# A minibinder against a GCN5-related N-acetyltransferase

The target is a GCN5-related N-acetyltransferase.

Target sequence: MLELRATAPDAPLAAALLAEYMAGRARSRPAEDGEYRSTRPAPGQFRPPHGRFLLAVEGGEPLGCAGVRRVVPGPEWRDDGFGGDRWFELKHLYTRPEARGRGVAQRLIDALADFAAEYGGDRLVLDTHDSLEAAARLYARNGFSPIPRFNGNTNANRWYGRRLDRRAPASEAPAG

Starting binder sequence: SAKEEFENWKDQLKEFLRQVSNALRRPGSGEIREEDAELLSDQLKELIEQLERIIEMAKEEAETGEP

This is the structural model for those sequences.
């Protein structure tokens, strides 16, 4: 049975998956885009309330991972209609080749979007590379649309965003 | 290695500075939002801790002869 487990991105199983992911990205990066620069997650960025990192595990075997973290968008973003006051960024989405086609990435995205909404997020954003065609289809099915560049990640050439249904913060009582 | 960790740290610092600039340039009040200040304070604390670990890693590499 597939389970999602919260973890630190530098815990042993998560770190091993991320190392596997980054090695694969380095090998498959088109030569015209230059060398892939490894970017390891800062663990505190993926800890509540500012973020979360998840492993997908089945029978003790890690099958994939992903995380979300708070980011502060620049003022130019508010003028483009995408807007939002409280952005979360989806990062480090990876599924092992043998686990693909089994809904692992979908489970991770759903759980992390739910986390972001519960913690007041109104936008979920990501960057990716157009050589990752399966990822682009996954993002489209999940309501992501192209948006202008929002970060300085040199490994990416596509930026996507979607809205979240923000949930009331703990300090806002529900109406009776 | 410590060198690789420092290159990653520099990228993270650059992104952190962008986030600070964004938080200080928000339209409206002209004051930083409390929730942004809390986020950025926690990120700064982590950046400092990471740099300390990188320095310790470099010292350990010099003691063991590892690159």
């Amino acid at each position: 049975m597939l389970e999602l487990r919260a973890t630190a991105p530098d815990a042993p199983l998560a770190a091993a998956l991320l190392a596997e992911y980054m090695a694969g990205r380095a090998r498959s990066r088109p030569a015209e885009d230059g060398e892939y620069r490894s970017t390891r997650p800062a663990p505190g960025q993926f800890r509540p309330p500012h973020g979360r990192f998840l492993l997908a595990v089945e029978g003790g075997e890690p099958l994939g991972c992903a995380g979300v973290r708070r980011v502060v968008p620049g003022p130019e973003w508010r003028d483009d209609g995408f807007g939002g006051d409280r952005w979360f960024e989806l990062k480090h989405l990876y599924t092992r080749p043998e686990a693909r086609g089994r809904g692992v990435a979908q489970r991770l995205i759903d759980a992390l979007a739910d986390f972001a909404a519960e913690y007041g997020g109104d936008r979920l954003v990501l960057d990716t590379h157009d050589s990752l065609e399966a990822a682009a289809r996954l993002y489209a099915r999940n309501g992501f649309s192209p948006i202008p560049r929002f970060n300085g990640n040199t490994n990416a050439n596509r930026w996507y965003g979607r809205r979240l249904d923000r949930r009331a913060p703990a300090s806002e009582a529900p109406a009776g | 290695s410590a060198k690789e960790e420092f290159e990653n740290w520099k990228d993270q610092l650059k992104e952190f500075l962008r986030q600070v600039s964004n938080a200080l340039r928000r339209p409206g009040s002209g004051e930083i939002r409390e929730e942004d200040a809390e986020l950025l304070s926690d990120q700064l604390k982590e950046l400092i801790e990471q740099l300390e670990r990188i320095i310790e890693m470099a010292k350990e590499e010099a003691e063991t002869g590892e690159p």

All structures and binding outcomes described here are computed predictions, not experimental measurements.

## Round 1. Q12N + P27G

Carrying Q12N + P27G, the binder is predicted to bind the target more readily than the starting design. Both replacements lie in helix 1. Q12 only grazes target R40 and A42, and the shorter asparagine stays just as peripheral while also brushing target T39. Glycine gives up the packing of P27 against target P75 and R78.

Elsewhere, binder N8 settles against target R40, and binder D11 gains packing and a hydrogen bond with target T39. Target D85 loses a salt bridge to binder R26 and a backbone hydrogen bond to binder R33. A closer fit around target T39 and R40 may outweigh these losses, though neither replacement can be credited alone. Both enter the working design.

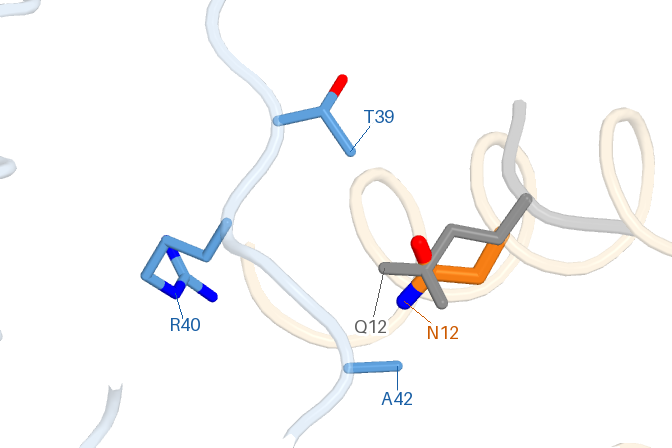
Q12N beside target T39, R40 and A42, with the old side chain in gray, the new one in orange and target residues in blue. Throughout, dashed lines are the polar contacts of just the one model drawn; only those that persist from model to model count as bonds in the text.

## Round 2. R33W + E38I

Grafting R33W + E38I onto the working design leaves its predicted grip on the target unchanged. In the binder's loop, R33 forms a salt bridge with target D85, whereas tryptophan simply rests against that residue. Position 38, in helix 2, skims target H50 as either glutamate or isoleucine. Aromatic packing may make up for the lost charge pair. Neither replacement is kept.

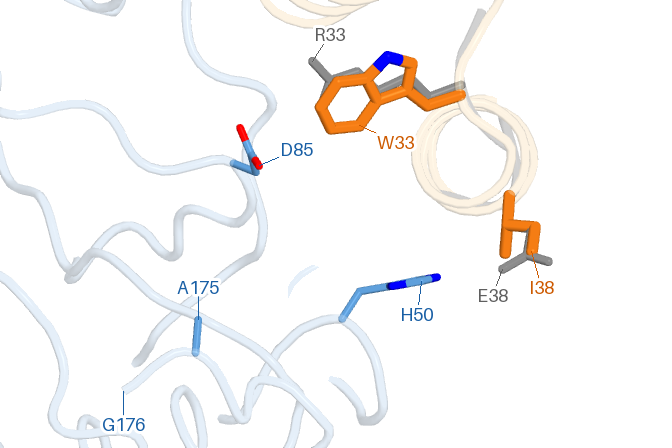
R33W + E38I with target H50, D85, A175 and G176.

## Round 3. E34P

Predicted affinity with E34P is essentially unaltered. Neither glutamate nor proline makes lasting contact with the target from this position at the start of helix 2, where a proline ring is generally easy to accommodate. Binder R26 loses its packing against target P75, and binder E35 its salt bridge to target R86, at no evident cost. The working design retains E34.

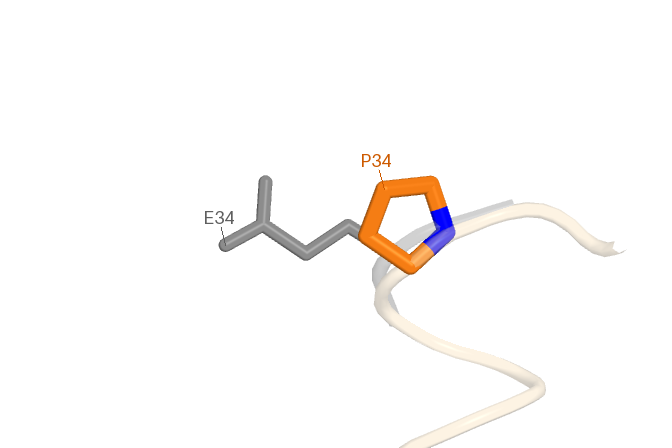
E34P, with no target residue near enough to be drawn.

## Round 4. N8F + L39T

With N8F + L39T, the binder is predicted to bind far less tightly. In the working design, N8 of helix 1 lies against target R40 and hydrogen-bonds to its backbone, while L39 of helix 2 nestles against target H50 and R70. The variant cannot be placed reliably on the target, so its contacts are unknown.

Phenylalanine adds bulk and lacks the hydrogen-bonding amide, and threonine is shorter, more polar and less suited to a helix than leucine. Either change could be responsible, and both are discarded.

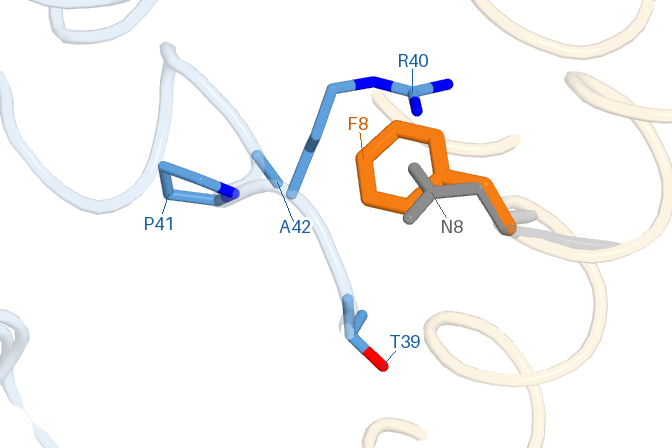
N8F laid onto the earlier design's pose, beside target T39, R40, P41 and A42.

## Round 5. D36Y

Bearing D36Y, the binder is expected to bind much as before. D36, in helix 2, rests against target V72. Tyrosine keeps that contact, extends to target P73 and D85, and hydrogen-bonds to the backbone of the latter. Binder R26 rearranges, leaving target V72 and the D85 backbone for a salt bridge with D85 and backbone hydrogen bonds to target G74 and G84. The ring seems to fit, but only by trading one workable arrangement for another. D36 stays.

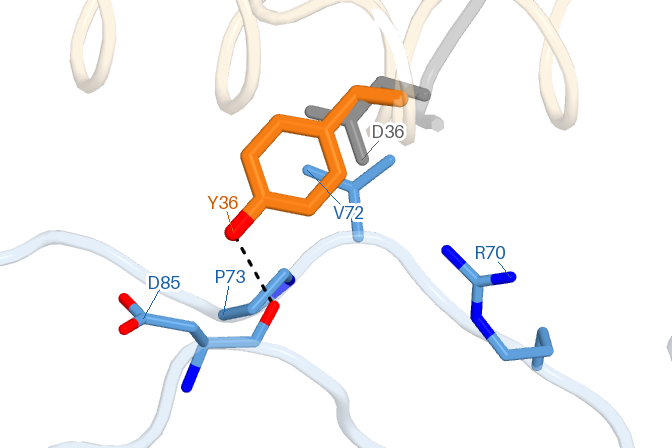
D36Y among target R70, V72, P73 and D85.

## Round 6. E35R

Introducing E35R into the working design loosens its modelled grip. E35, in helix 2, pairs with target R86. Arginine pairs with target D85 instead, and its backbone hydrogen-bonds to target R70. Binder Q19, R26 and L39 gain contacts with target V72, D85 and V71, respectively, but binder N22 loses its hydrogen bond to the target V72 backbone and its packing against V72 and P73.

Since the bridge to target R86 disappears harmlessly in round 3, the likelier trouble is a long, positive side chain near the target's arginines, with the rearrangement that accompanies it. E35 is retained.

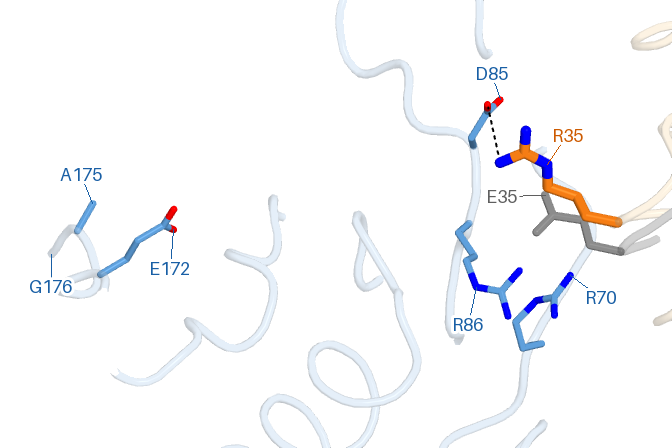
E35R with target R70, D85, R86, E172, A175 and G176.

## Round 7. R25F + R33F

Computed affinity for R25F + R33F is compromised. In helix 1, R25 leans on target P75 and forms a salt bridge with target E76, and phenylalanine preserves only the packing. In the loop, F33 forfeits the salt bridge to target D85 and finds no stable partner.

Binder Q19, R26 and L39 make the same gains as in round 6, but R26 leaves target V72 and P75, and binder N22 again loses its hydrogen bond. The accumulated losses along this target segment may explain the decline, which cannot be assigned to either replacement. The pair is dropped.

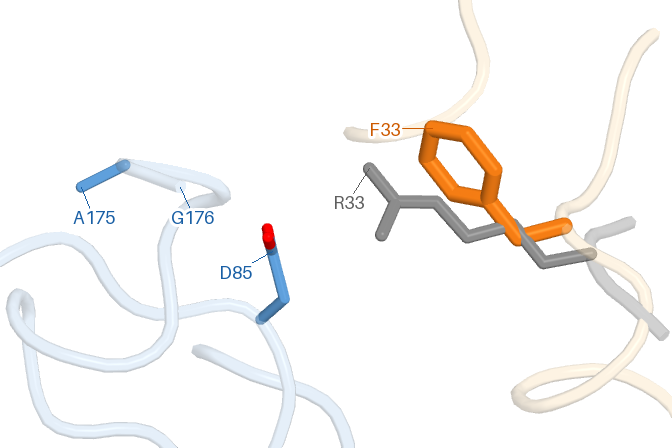
R33F near target D85, A175 and G176.

## Round 8. A23T + E38Q

With A23T + E38Q, the modelled binder appears to hold the target less tightly. Before and after, position 23 in helix 1 merely brushes target V72, and position 38 in helix 2 merely brushes target H50, so the direct contacts do not explain the result. The effect may be indirect: binder R26 and D36 both lose their packing against target V72, while binder R33 gains a hydrogen bond to the target D85 backbone but approaches the like charge of target R70. Neither replacement is adopted.

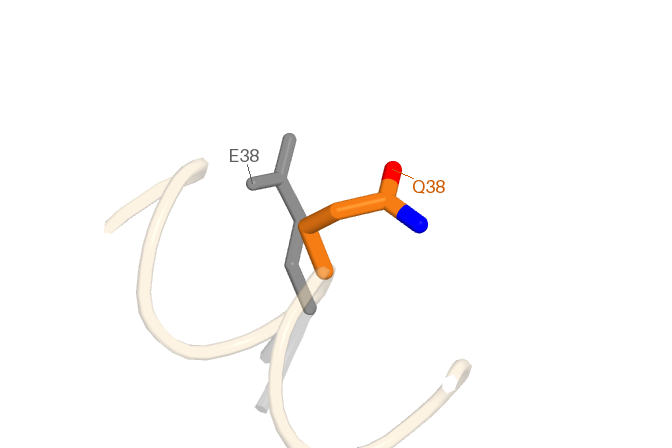
E38Q, with no target residue within drawing distance.

## Round 9. E5D

Given E5D, the binder is predicted to bind about as readily as before. Both acids form a salt bridge from early in helix 1 to target R40, suggesting that this pairing tolerates a shorter reach. Binder E15 loses its salt bridge to target R69 without a clear penalty. The working design keeps E5.

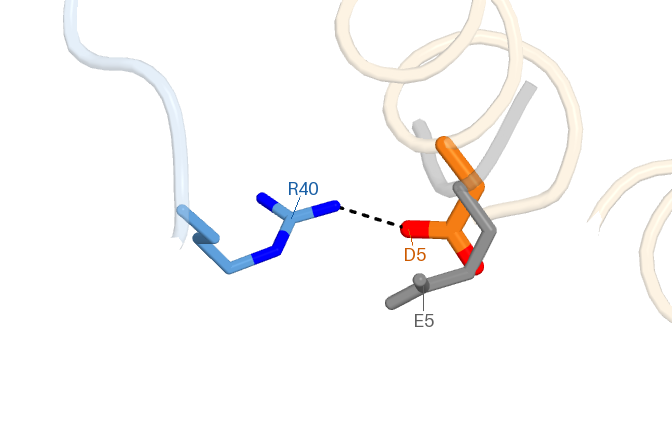
E5D beside target R40.

## Round 10. N22L + E46G

Adding N22L + E46G to the working design leaves its computed grip about the same. N22, in helix 1, hydrogen-bonds to the backbone of target V72 and lies along V72, P73 and G74. Leucine cannot make that bond but covers target V72, G74 and P75. In helix 2, glycine removes the packing of E46 against target A42, P43 and G44, along with its hydrogen bond to the G44 backbone.

Binder N8, N12 and Q19 gain contacts with target T39, R40 and V72, respectively, while binder R25 parts from target E76, and binder R26 from target V72 and P75. Gains and losses may cancel. The pair is not carried forward.

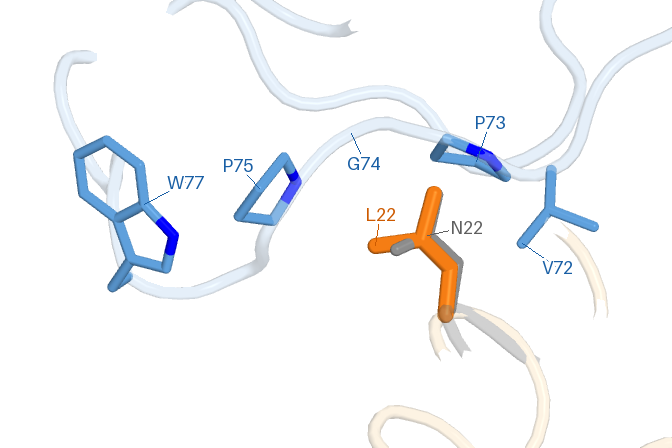
N22L against target V72, P73, G74, P75 and W77.

## Round 11. R25K

Expected affinity for R25K is effectively unaltered. Lysine preserves the positive charge in helix 1, yet keeps neither arginine's packing against target P75 nor its salt bridge to target E76. Packing also lapses between binder D11 and target T39, and between binder R26 and target P75. The contacts of R25 therefore seem dispensable in this setting, although arginine remains in the working design.

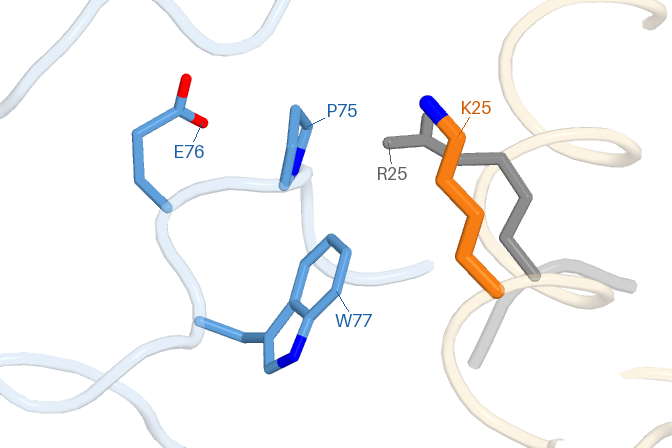
R25K near target P75, E76 and W77.

## Round 12. D42N

With D42N, the binder is predicted to bind about as tightly. D42, in helix 2, both touches target H50 and hydrogen-bonds to it, while the similarly sized, neutral asparagine keeps only the packing. Binder Q19 and L39 gain packing against target V72 and V71, as binder D11 and R26 lose theirs against target T39 and P75. Neither the charge nor the hydrogen bond seems essential. D42 is retained.

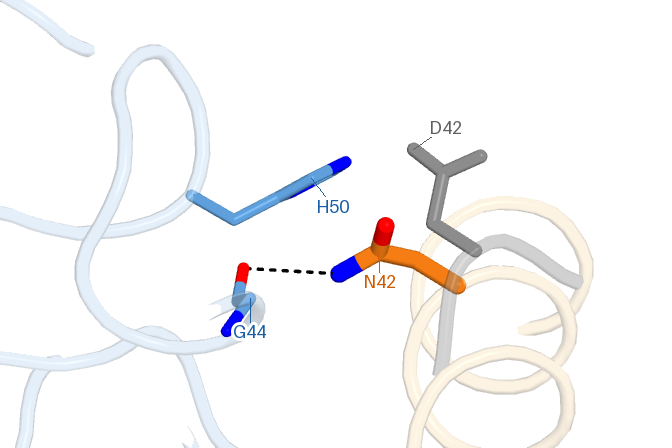
D42N with target G44 and H50.

## Round 13. E35D

Carrying E35D, the binder is expected to engage the target much as before. Aspartate maintains the salt bridge from helix 2 to target R86, and the only loss elsewhere is the packing of binder R26 against target P75. Together with round 6, this suggests that the sign of the charge matters more here than the length of the acid. E35 stays.

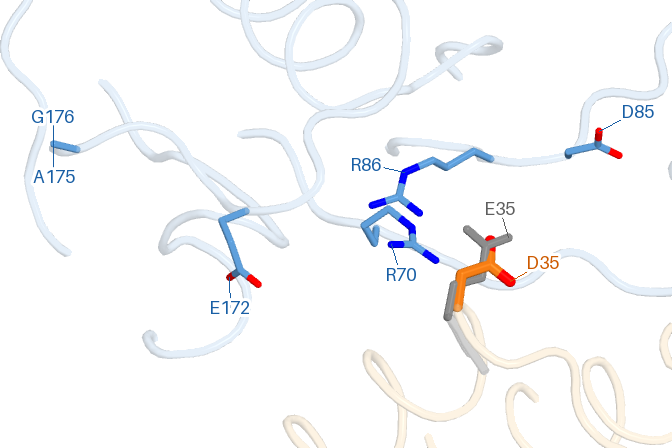
E35D with target R70, D85, R86, E172, A175 and G176.

## Round 14. R18P

Grafting R18P onto the working design makes little difference to its predicted grip. R18 only skirts target N151 and G152, proline has no persistent target contact, and binder Q19 gains packing against target V72. Proline usually strains the middle of a helix, and the contacts do not explain why helix 1 tolerates it here. R18 is kept.

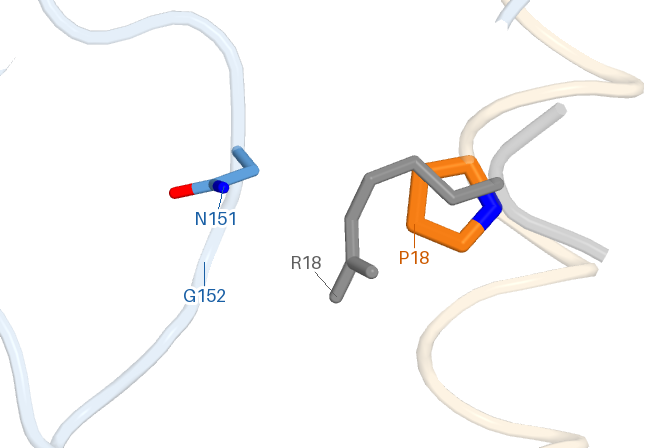
R18P near target N151 and G152.

## Round 15. E46D

Modelled affinity for E46D is about the same. From helix 2, glutamate spans target A42, P43 and G44 and hydrogen-bonds to the G44 backbone. Aspartate keeps only the packing against G44, while binder Q19 gains contact with target V72. As in round 10, the reach of E46 appears to matter less than its contacts suggest. The replacement is set aside.

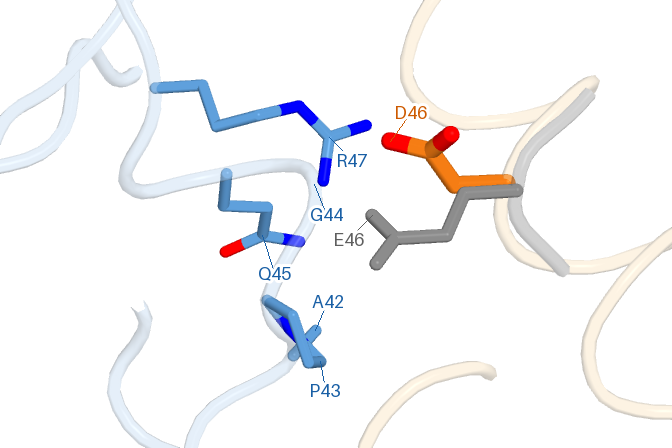
E46D beside target A42, P43, G44, Q45 and R47.

## Round 16. E15D

With E15D, the binder is predicted to bind the target more tightly. Either acid forms a salt bridge from helix 1 to target R69. Aspartate is shorter and less flexible, so it may make the same pair at a lower cost in freedom of motion. Binder Q19 gains packing against target V72 and binder R26 loses it against target P75, but both shifts also occur in rounds that bring no benefit. D15 joins the working design.

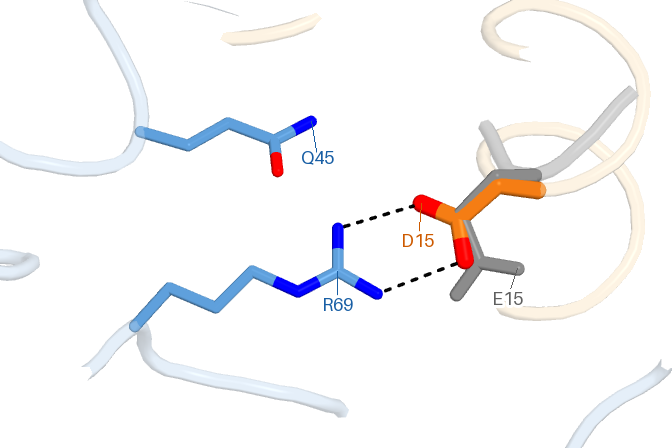
E15D with target Q45 and R69.

## Round 17. Q43N

Bearing Q43N, the binder is expected to bind more readily. Q43, in helix 2, presses against target Q45, which the shorter asparagine scarcely reaches. Binder R26 regains target P75, binder Q19 loses its packing against target V72, and binder R33 comes near the like charge of target R78. A smaller amide may relieve crowding, but the contacts offer no clear explanation. N43 is carried forward.

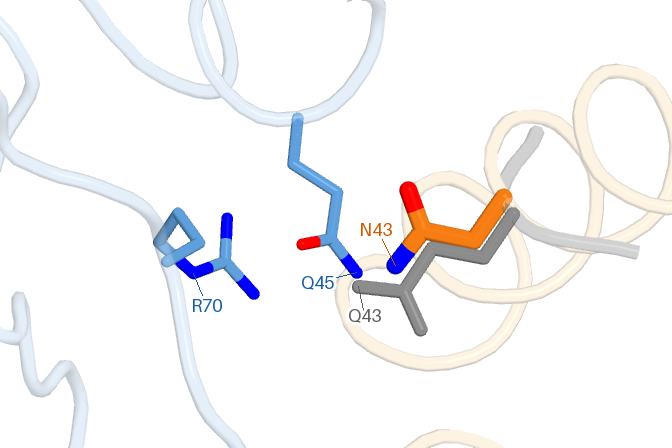
Q43N with target Q45 and R70.

## Round 18. D15Q + L39T

Introducing D15Q + L39T into the working design greatly loosens its predicted grip. Glutamine lacks the charge that pairs binder D15 with target R69, and threonine offers less nonpolar surface than L39 presents to target H50 and R70. No dependable bound arrangement emerges. L39T is common to this collapse and that of round 4, making it the leading suspect, although it is never tested alone. Both replacements are rejected.

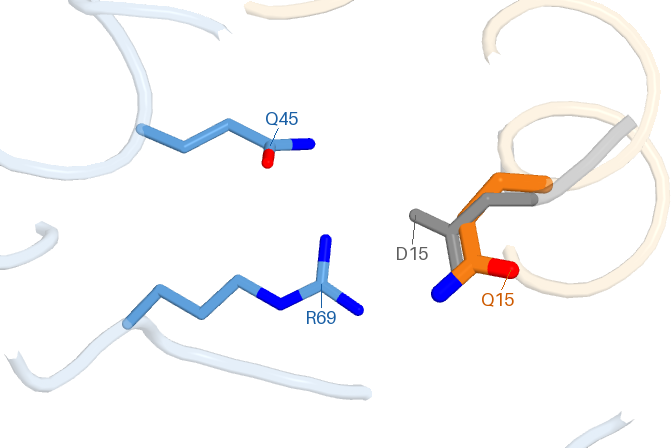
D15Q laid onto the earlier design's pose, beside target Q45 and R69.

## The final design

The best design is the one from round 17, carrying Q12N + E15D + P27G + Q43N. It is predicted to bind far better than the starting design, and its interface is modelled with confidence.

Final binder sequence: SAKEEFENWKDNLKDFLRQVSNALRRGGSGEIREEDAELLSDNLKELIEQLERIIEMAKEEAETGEP

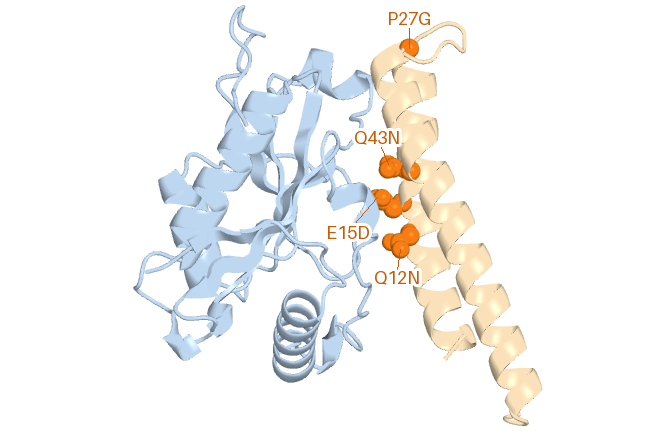
The whole final complex, with the target in pale blue, the binder in pale orange and side chains that differ from the start as orange spheres.

## What this target wants from a binder

The predictions favor acids facing the target's arginines. Binder E5, D11, D15, E35 and D36 pair with target R40, R37, R69, R86 and R70, respectively. Either acid serves at positions 5 and 35, while aspartate is preferred at 15.

Among these charge pairs, the favored design uses amides to recognize exposed backbone, with binder N8 at target R40 and binder Q19 and N22 at target V72, although leucine at 22 is tolerated alongside E46G. Binder L39 supplies nonpolar packing against target H50 and R70 and is probably an anchor. The shorter amide is preferred at binder position 43, and N12 and G27 are supported only as a pair. Binder positions 18, 25, 34, 36, 42 and 46 each accept a single replacement with little predicted effect.

The predictions argue against arginine at binder position 35 and against the pairs R25F + R33F and A23T + E38Q. They argue most strongly against L39T combined with either N8F or D15Q. Added bulk brings no predicted gain in these rounds, and the target appears better served by compact polar side chains, matched charges and an intact L39.